# Mutating a minibinder against a DUF3786 protein

The target, a DUF3786 domain-containing protein from a Candidatus Bathyarchaeota archaeon: MRNWDVYATQIRSLRGRLGFNYSIKFLGYVVELSSGKVYDILKRVYVRSPETLYILLAHYSRVEPIERARKLIRFADLSGGHAYEAAFMKRAVFPLTKMFGDKPKILVEAGKILDGVKLTYGDASVEIAALPKIPLTYILWQGDQEIQSSANILFDASVNNYLPTEDLAVLAELTTSRLQHTAKRQ

The starting binder, 64 residues long: MSAEELREDFELRLSVMRLQYEYDRELRRANGASEEEVERAYERFERRVEKVAKRFEAKLKAAR

Predicted starting complex, target first:
Amino acid sequence: MRNWDVYATQIRSLRGRLGFNYSIKFLGYVVELSSGKVYDILKRVYVRSPETLYILLAHYSRVEPIERARKLIRFADLSGGHAYEAAFMKRAVFPLTKMFGDKPKILVEAGKILDGVKLTYGDASVEIAALPKIPLTYILWQGDQEIQSSANILFDASVNNYLPTEDLAVLAELTTSRLQHTAKRQ
Amino acid sequence: MSAEELREDFELRLSVMRLQYEYDRELRRANGASEEEVERAYERFERRVEKVAKRFEAKLKAAR
Repeated sequence: MRNWDVYATQIRSLRGRLGFNYSIKFLGYVVELSSGKVYDILKRVYVRSPETLYILLAHYSRVEPIERARKLIRFADLSGGHAYEAAFMKRAVFPLTKMFGDKPKILVEAGKILDGVKLTYGDASVEIAALPKIPLTYILWQGDQEIQSSANILFDASVNNYLPTEDLAVLAELTTSRLQHTAKRQ
Repeated sequence: MSAEELREDFELRLSVMRLQYEYDRELRRANGASEEEVERAYERFERRVEKVAKRFEAKLKAAR
């Protein structure tokens, strides 16, 4: 049911829009616009079930861009986000401490492979344009013998213009998974 | 490095530490933790918050 033909017009409309050039690349994925095949540059294979990627791109394609708010907010501060904060932390955030908690430089290195930019929050932080107008800010506070490691993902206050909070949760879970995969190859 | 930046970083860290504690508390209750175990976990959490606060105050003092 959910195949390329359903999403093709919307995804093709992203060419030259919303921060994409004529190539639709994000998070190490490249969409072949003729066929709908999605190539995974990190794993060097085609994505078997790209439908989630199609849905995110199609929803992102429906709006006009706005100026970045330049204000970082938590998931709970997103529209309706408070009700789902615990699930978001479990799925997208807590895995970061397991992978990166004692090696904060690895988070930054992995983020740079996803074309991320190092920031100065915490012990390590990186901004990743999960979609060109949707930057995600990853922050890690390294633990020690007294204090456990902590992490968070923050959003620009403009992001609900582009995606509803449910989609933003999926996008952040995906970005966390991409960071983890990139770090394992180091 | 500014006092404002240090305070923002401190508040972000505390907020996530509280969420980690709350998640762990719910898991402990689901797994049948005793009242004594729950109380000890809360005491550990409070001590960790105090240590983070002391490190923040030390950074704030050093930044002057």

The site spans a helical patch on the target (Glu85, Met89, Lys90, Phe94), strands bearing Trp141, Ser150, Asn152 and Leu154, and loops around Gly122 and Ile147. The binder's first helix lies across the strands and helical patch, while its second meets the Ile147 loop. Every residue numbered above 64 here belongs to the target; the rest belong to the binder.

All structures and changes in binding are computed, and none is measured. Each candidate is made from the parent, the best design so far, and compared with it.

## Candidate 1: p.Leu19Ile

Leu19, in the first helix, rests against target Glu85 and Met89. What happens when isoleucine moves its branch closer to the backbone?

Prediction: The candidate scores level with the parent, which stays. Ile19 touches the same pair, suggesting that this patch accepts either hydrophobic shape.

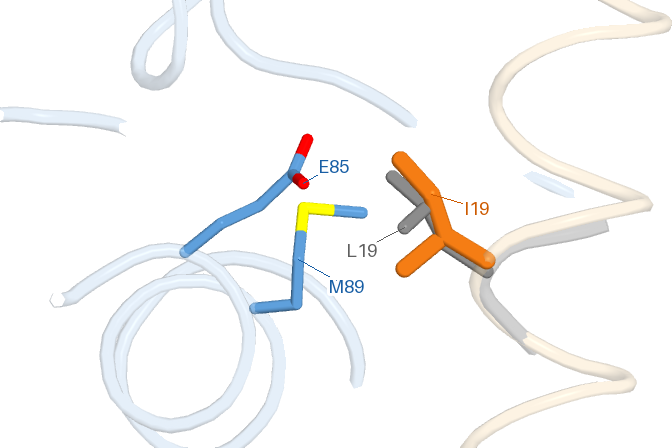
p.Leu19Ile, with the old side chain in gray, the new one in orange, and target Glu85 and Met89 in blue. These views use one predicted model apiece and draw its polar contacts as dashes; only those that persist from model to model count as bonds in the text.

## Candidate 2: p.Arg13Val

Arg13, also in the first helix, lies against target Trp141 and hydrogen-bonds to the Gln142 backbone. How does a short, branched valine fare here?

Prediction: It scores far below the parent, and the binder cannot be placed reliably. Valine plausibly lacks the reach and polarity that this spot favors.

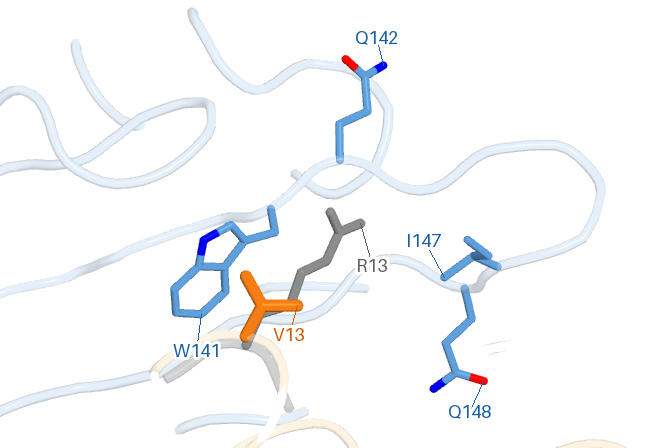
p.Arg13Val near target Trp141 and Gln142.

## Candidate 3: p.Arg13Met

Methionine is long and flexible but uncharged. What follows when it replaces Arg13 against target Trp141 and Gln142?

Prediction: A weaker binder is expected. Met13 keeps the Trp141 contact without the backbone hydrogen bond, and binder Arg55 loses Glu146 and Ile147. Covering the tryptophan ring appears insufficient by itself.

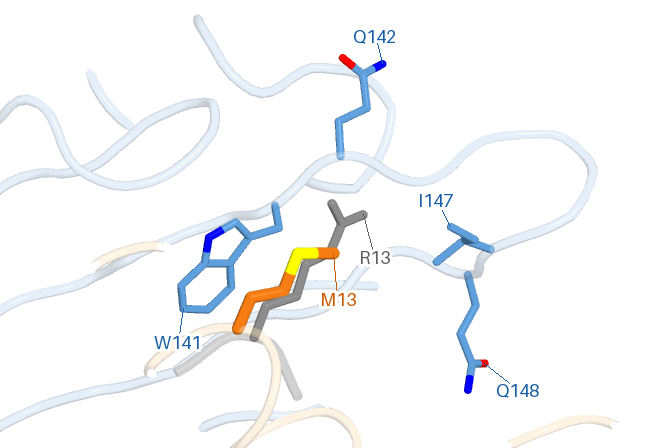
p.Arg13Met beside target Trp141, Gln142 and Ile147.

## Candidate 4: p.Ser15Gln and p.Met17Arg

In the first helix, Ser15 grazes target Arg74, and Met17 grazes Ile147 and Ser150. What do a longer amide and a positive charge do here?

Prediction: The pair scores far below the parent. No dependable arrangement emerges, so contacts cannot explain the drop, and neither mutation can be singled out.

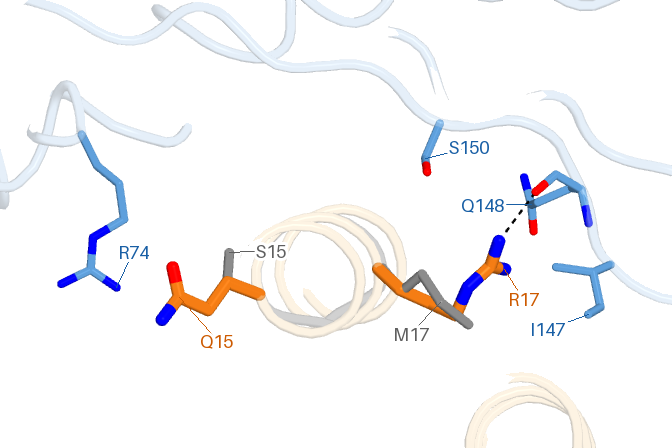
p.Ser15Gln and p.Met17Arg with target Arg74, Ile147 and Ser150.

## Candidate 5: p.Glu8Ile and p.Arg13Ile

Glu8, early in the first helix, has no consistent target partner, while Arg13 meets Trp141 and Gln142. What if both become isoleucine?

Prediction: This candidate is expected to bind more weakly. Ile8 brushes Tyr121, and Ile13 touches Trp141 without a hydrogen bond. Target Ile147 gains binder Arg48 but loses Val52 and Arg55, whose salt bridge to Glu146 also goes. These losses may outweigh the added hydrophobic surface.

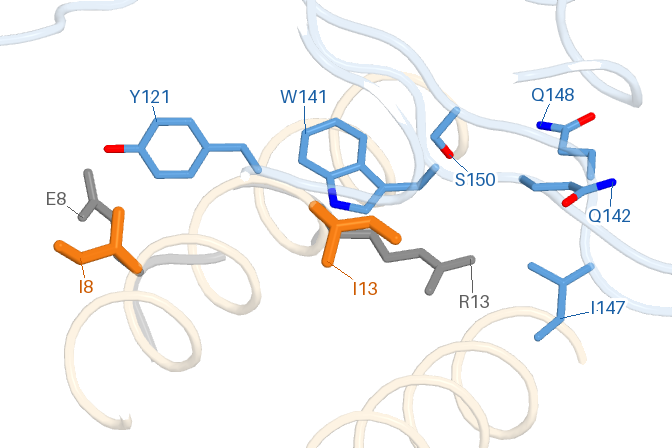
p.Glu8Ile and p.Arg13Ile near target Tyr121, Trp141 and Gln142.

## Candidate 6: p.Arg13Gly and p.Arg48Lys

Arg13 engages target Trp141 and Gln142, and Arg48, in the second helix, skims Glu146, Ile147 and Gln148. How do glycine and lysine compare?

Prediction: Together they score far below the parent, with no trustworthy placement. Glycine removes a side chain and tends to loosen helices, a plausible cause, though the lysine's share is unknown.

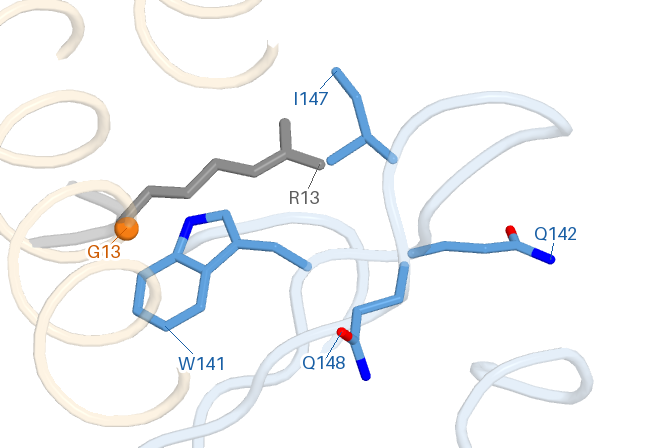
p.Arg13Gly with target Trp141 and Gln142.

## Candidate 7: p.Leu12Lys and p.Arg13Asn

Leu12 nestles against target Trp141 and Leu154, beside Arg13's contacts with Trp141 and Gln142. What comes of lysine and asparagine in their places?

Prediction: Weaker binding is expected, and the binder sits differently. Lys12 only grazes Tyr121, while Asn13 lies against that ring and bonds to the Thr120 and Gly122 backbones. A charge on the hydrophobic strand surface may encourage the shift.

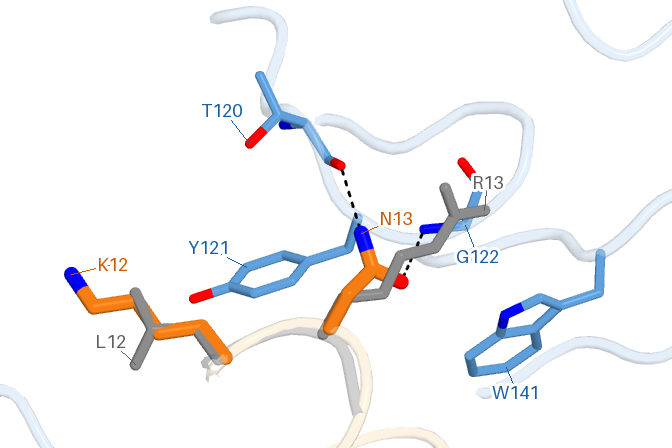
p.Leu12Lys and p.Arg13Asn near target Thr120, Tyr121, Gly122 and Trp141, with the old binder overlaid on the new pose.

## Candidate 8: p.Arg48Gln

The parent is still the starting design, where Arg48 makes glancing contact with target Glu146, Ile147 and Gln148. What does a shorter, neutral glutamine change?

Prediction: The candidate scores above the parent and replaces it. Gln48 settles against Ile147 and hydrogen-bonds to the Gln148 backbone, although Arg13's bond to Gln142 drops out. Glutamine's length seems better matched to this loop than arginine's.

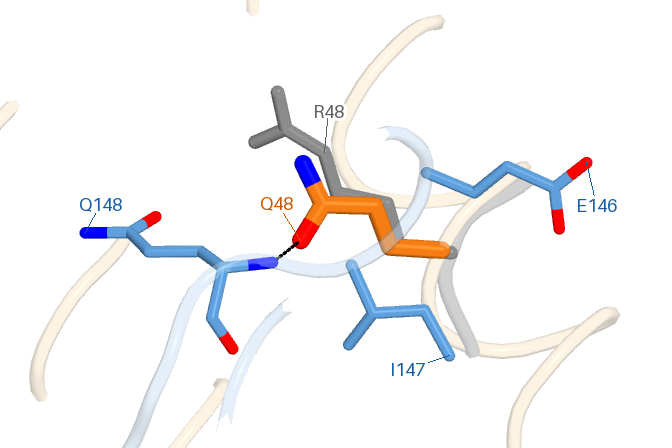
p.Arg48Gln beside target Glu146, Ile147 and Gln148.

## Candidate 9: p.Gln20Pro

In the new parent, Gln20 leans on target Phe94. What is the effect of proline at this point in the first helix?

Prediction: It scores below the parent. Pro20 still touches Phe94, Leu12 gains Tyr121, and Gln48 gains a bond to the Glu146 backbone. These contacts do not explain the decline; proline may strain the helix.

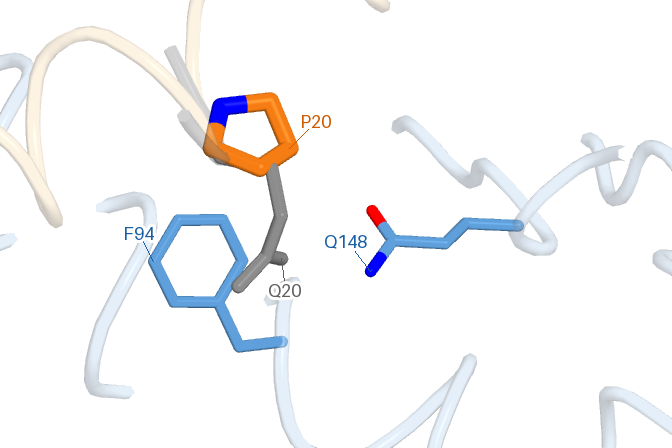
p.Gln20Pro with target Phe94 and Gln148.

## Candidate 10: p.Leu19Asn

Leu19 covers target Glu85 and Met89. How does asparagine, similar in size but polar, compare?

Prediction: The result is expected to be a weaker binder. Asn19 hydrogen-bonds to Glu85, Ser15 bonds to Arg74, and Val16 reaches Ala151, but Gln48 loses its bond to Gln148. The new bonds probably do not repay the loss of hydrophobic cover.

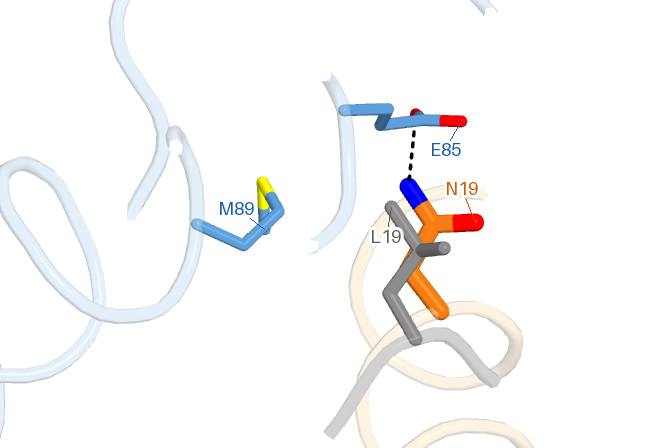
p.Leu19Asn beside target Glu85 and Met89.

## Candidate 11: p.Asp9Glu and p.Arg13Lys

Asp9, in the first helix, hydrogen-bonds to target Trp141 and the Gly122 backbone, and both it and Arg13 lie against Trp141. What do two mutations that preserve charge produce?

Prediction: They score far below the parent. Glu9 keeps Asp9's contacts and adds Tyr121, and Lys13 still touches Trp141, yet Gln48 loses Ile147 and Gln148. Altered geometry at the first helix may unsettle the second, though neither mutation is tested alone.

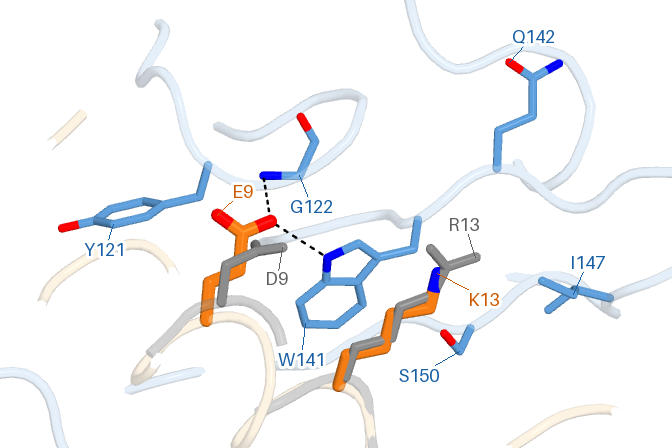
p.Asp9Glu and p.Arg13Lys near target Tyr121, Gly122 and Trp141.

## Candidate 12: p.Gln20Asn

Gln20 reaches target Phe94. What happens if its side chain keeps the amide but is one carbon shorter?

Prediction: Binding is expected to weaken. Asn20 merely brushes Met89, Phe94, Ser149 and Ser150, binder Tyr23 leaves Lys90, and Gln48 loses its backbone bond. Asparagine seems too short to fill the space.

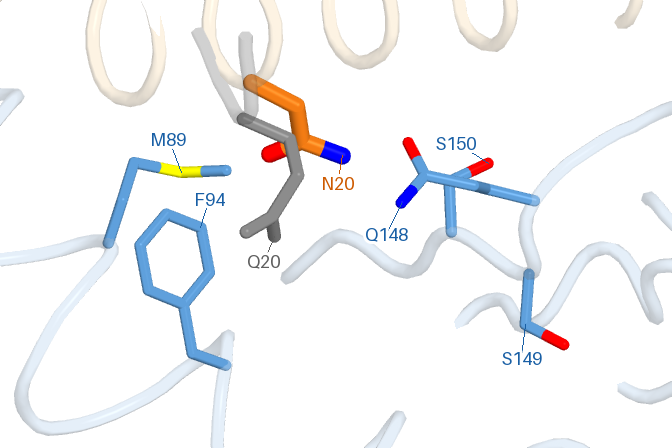
p.Gln20Asn among target Met89, Phe94, Ser149 and Ser150.

## Candidate 13: p.Val16Ala

Val16, midway along the first helix, sits against target Asn152. What does trimming it to alanine do?

Prediction: This candidate scores above the parent and takes its place, carrying Gln48 along. Ala16 touches Trp141, while Glu8 and Leu12 both meet Tyr121, Glu8 with a hydrogen bond. The smaller residue may let the helix settle closer, and alanine also favors helical structure.

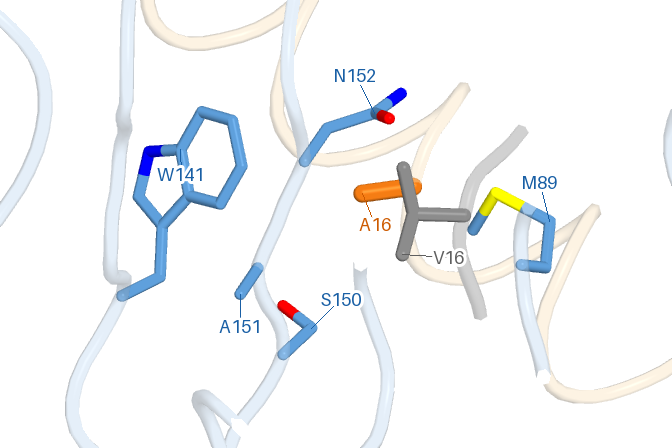
p.Val16Ala near target Trp141, Ser150 and Asn152.

## Candidate 14: p.Arg13His and p.Leu19Ile

In this parent, Arg13 touches target Trp141 and again bonds to the Gln142 backbone, while Leu19 meets Glu85 and Met89. How do histidine and isoleucine fare together?

Prediction: A stronger binder is expected, and both mutations pass into the new parent. His13 lies against Trp141 and hydrogen-bonds to Ser150; Ile19 keeps leucine's partners. Since p.Leu19Ile alone is neutral in the starting design, histidine's compact polar ring is the likelier contributor, though it is not tested separately.

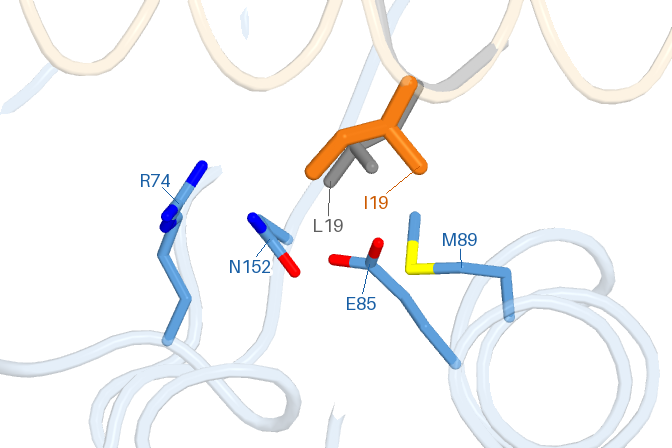
p.Leu19Ile with target Arg74, Glu85, Met89 and Asn152.

## Candidate 15: p.His13Leu and p.Ile19Arg

His13 engages target Trp141 and Ser150, and Ile19 covers Glu85 and Met89. What if the first becomes nonpolar and the second charged?

Prediction: The candidate scores far below the parent, and its position on the target is uncertain. Leucine cannot bond to Ser150, and arginine may suit Met89 poorly despite the nearby Glu85. Either could be responsible.

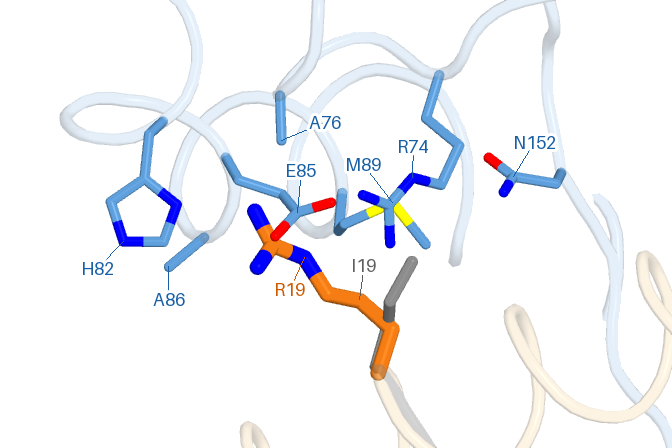
p.Ile19Arg near target Arg74, Glu85 and Met89, with the variant overlaid on the parent's pose.

## Candidate 16: p.Ile19Asn and p.Val52Ile

Ile19 rests on target Glu85 and Met89, and Val52, in the second helix, on Ile147. What results from a polar residue at 19 and a larger one at 52?

Prediction: The pair scores below the parent. Asn19 retains only Met89, Ile52 still meets Ile147, and Gln48 loses its backbone bond. The resemblance to candidate 10 points toward asparagine, without clearing Ile52.

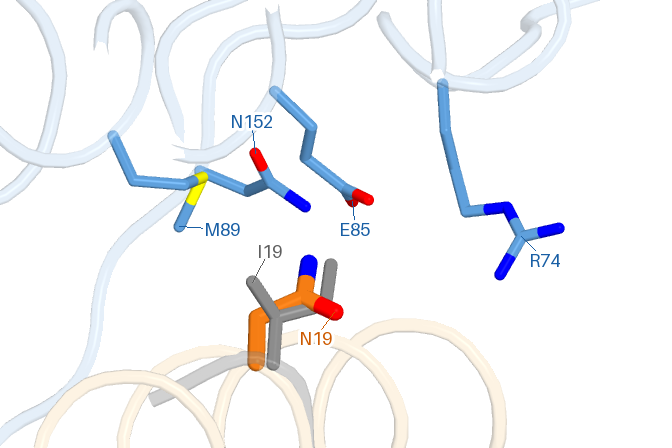
p.Ile19Asn beside target Glu85 and Met89.

## Candidate 17: p.Gln48Met

Gln48 touches target Ile147 and bonds to the Gln148 backbone. What changes with methionine, which has similar reach and no amide?

Prediction: Expected binding is about the same, so the parent keeps Gln48. Met48 lies against both Ile147 and Gln148, suggesting that close packing can stand in for the hydrogen bond.

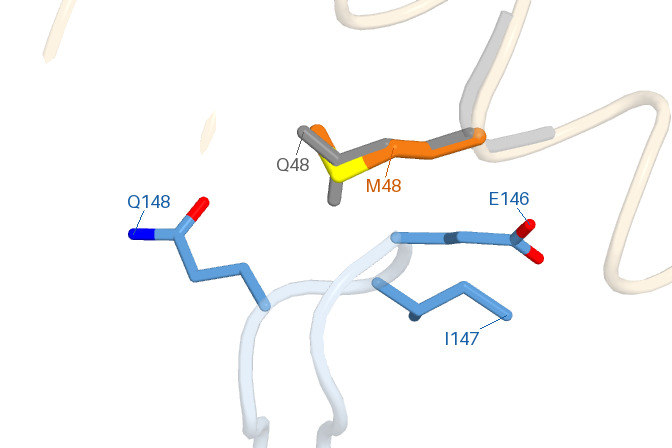
p.Gln48Met with target Glu146, Ile147 and Gln148.

## Candidate 18: p.His13Trp

His13 contacts target Trp141 and bonds to Ser150. How does tryptophan, a larger ring that can also donate a hydrogen bond, compare?

Prediction: It scores far below the parent, although Trp13 keeps both interactions. Ala16 moves from Trp141 to Asn152, Met17 gains Gln148, Tyr23 loses Ala86, and Arg55 loses Ile147. The extra bulk probably disturbs the seating of both helices.

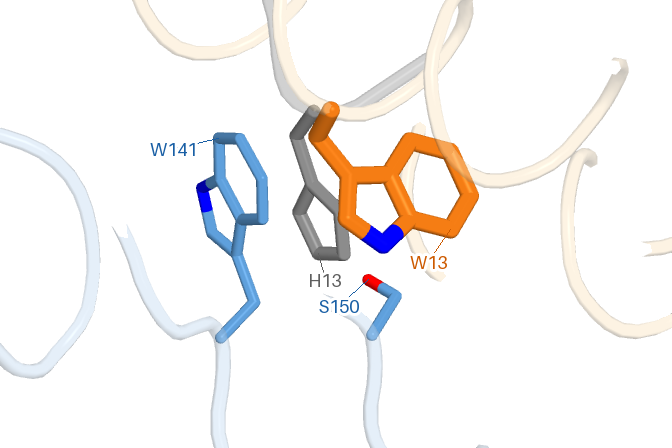
p.His13Trp beside target Trp141 and Ser150.

## The resulting design

Candidate 14 is the best overall. It carries p.Arg13His, p.Val16Ala, p.Leu19Ile and p.Arg48Gln, scores far above the starting design, and has a confidently modelled interface.

Its sequence: MSAEELREDFELHLSAMRIQYEYDRELRRANGASEEEVERAYERFERQVEKVAKRFEAKLKAAR

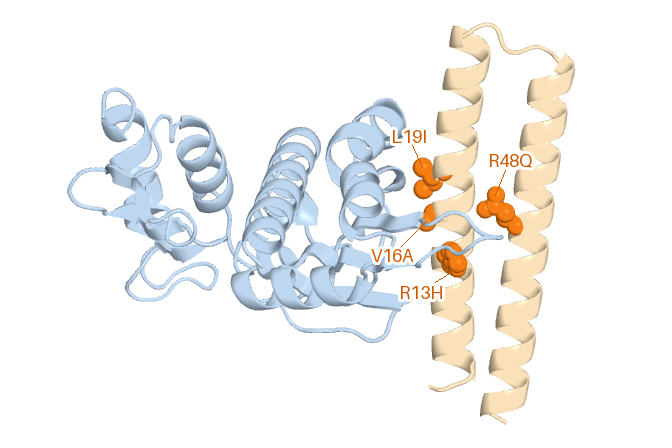
The final complex, with the target in pale blue, the binder in pale orange, and the side chains changed from the start as orange spheres.

## What this target wants from a binder

The predictions favor a first helix fitted closely around target Trp141, with hydrogen-bonding Asp9, hydrophobic Leu12, a small Ala16, and a compact polar ring at 13 that also reaches Ser150. Glu8 adds a bond to Tyr121. Over the helical patch, they favor leucine or isoleucine at 19, glutamine's reach at 20, and the retained aromatic Tyr23 against Ala86, Lys90 and Phe94.

On the second helix, they favor a neutral side chain of medium length at 48, glutamine or methionine, joining Val52 on target Ile147. The unchanged Lys51 and Arg55 supply positive charge to Glu146, and Arg55 to Asp144 as well.

They disfavor valine, methionine or tryptophan at 13, asparagine at 19, and proline or asparagine at 20. New positive charges at 12, 17 or 19, and Glu9 with Lys13, also score poorly, though that evidence comes only from paired mutations.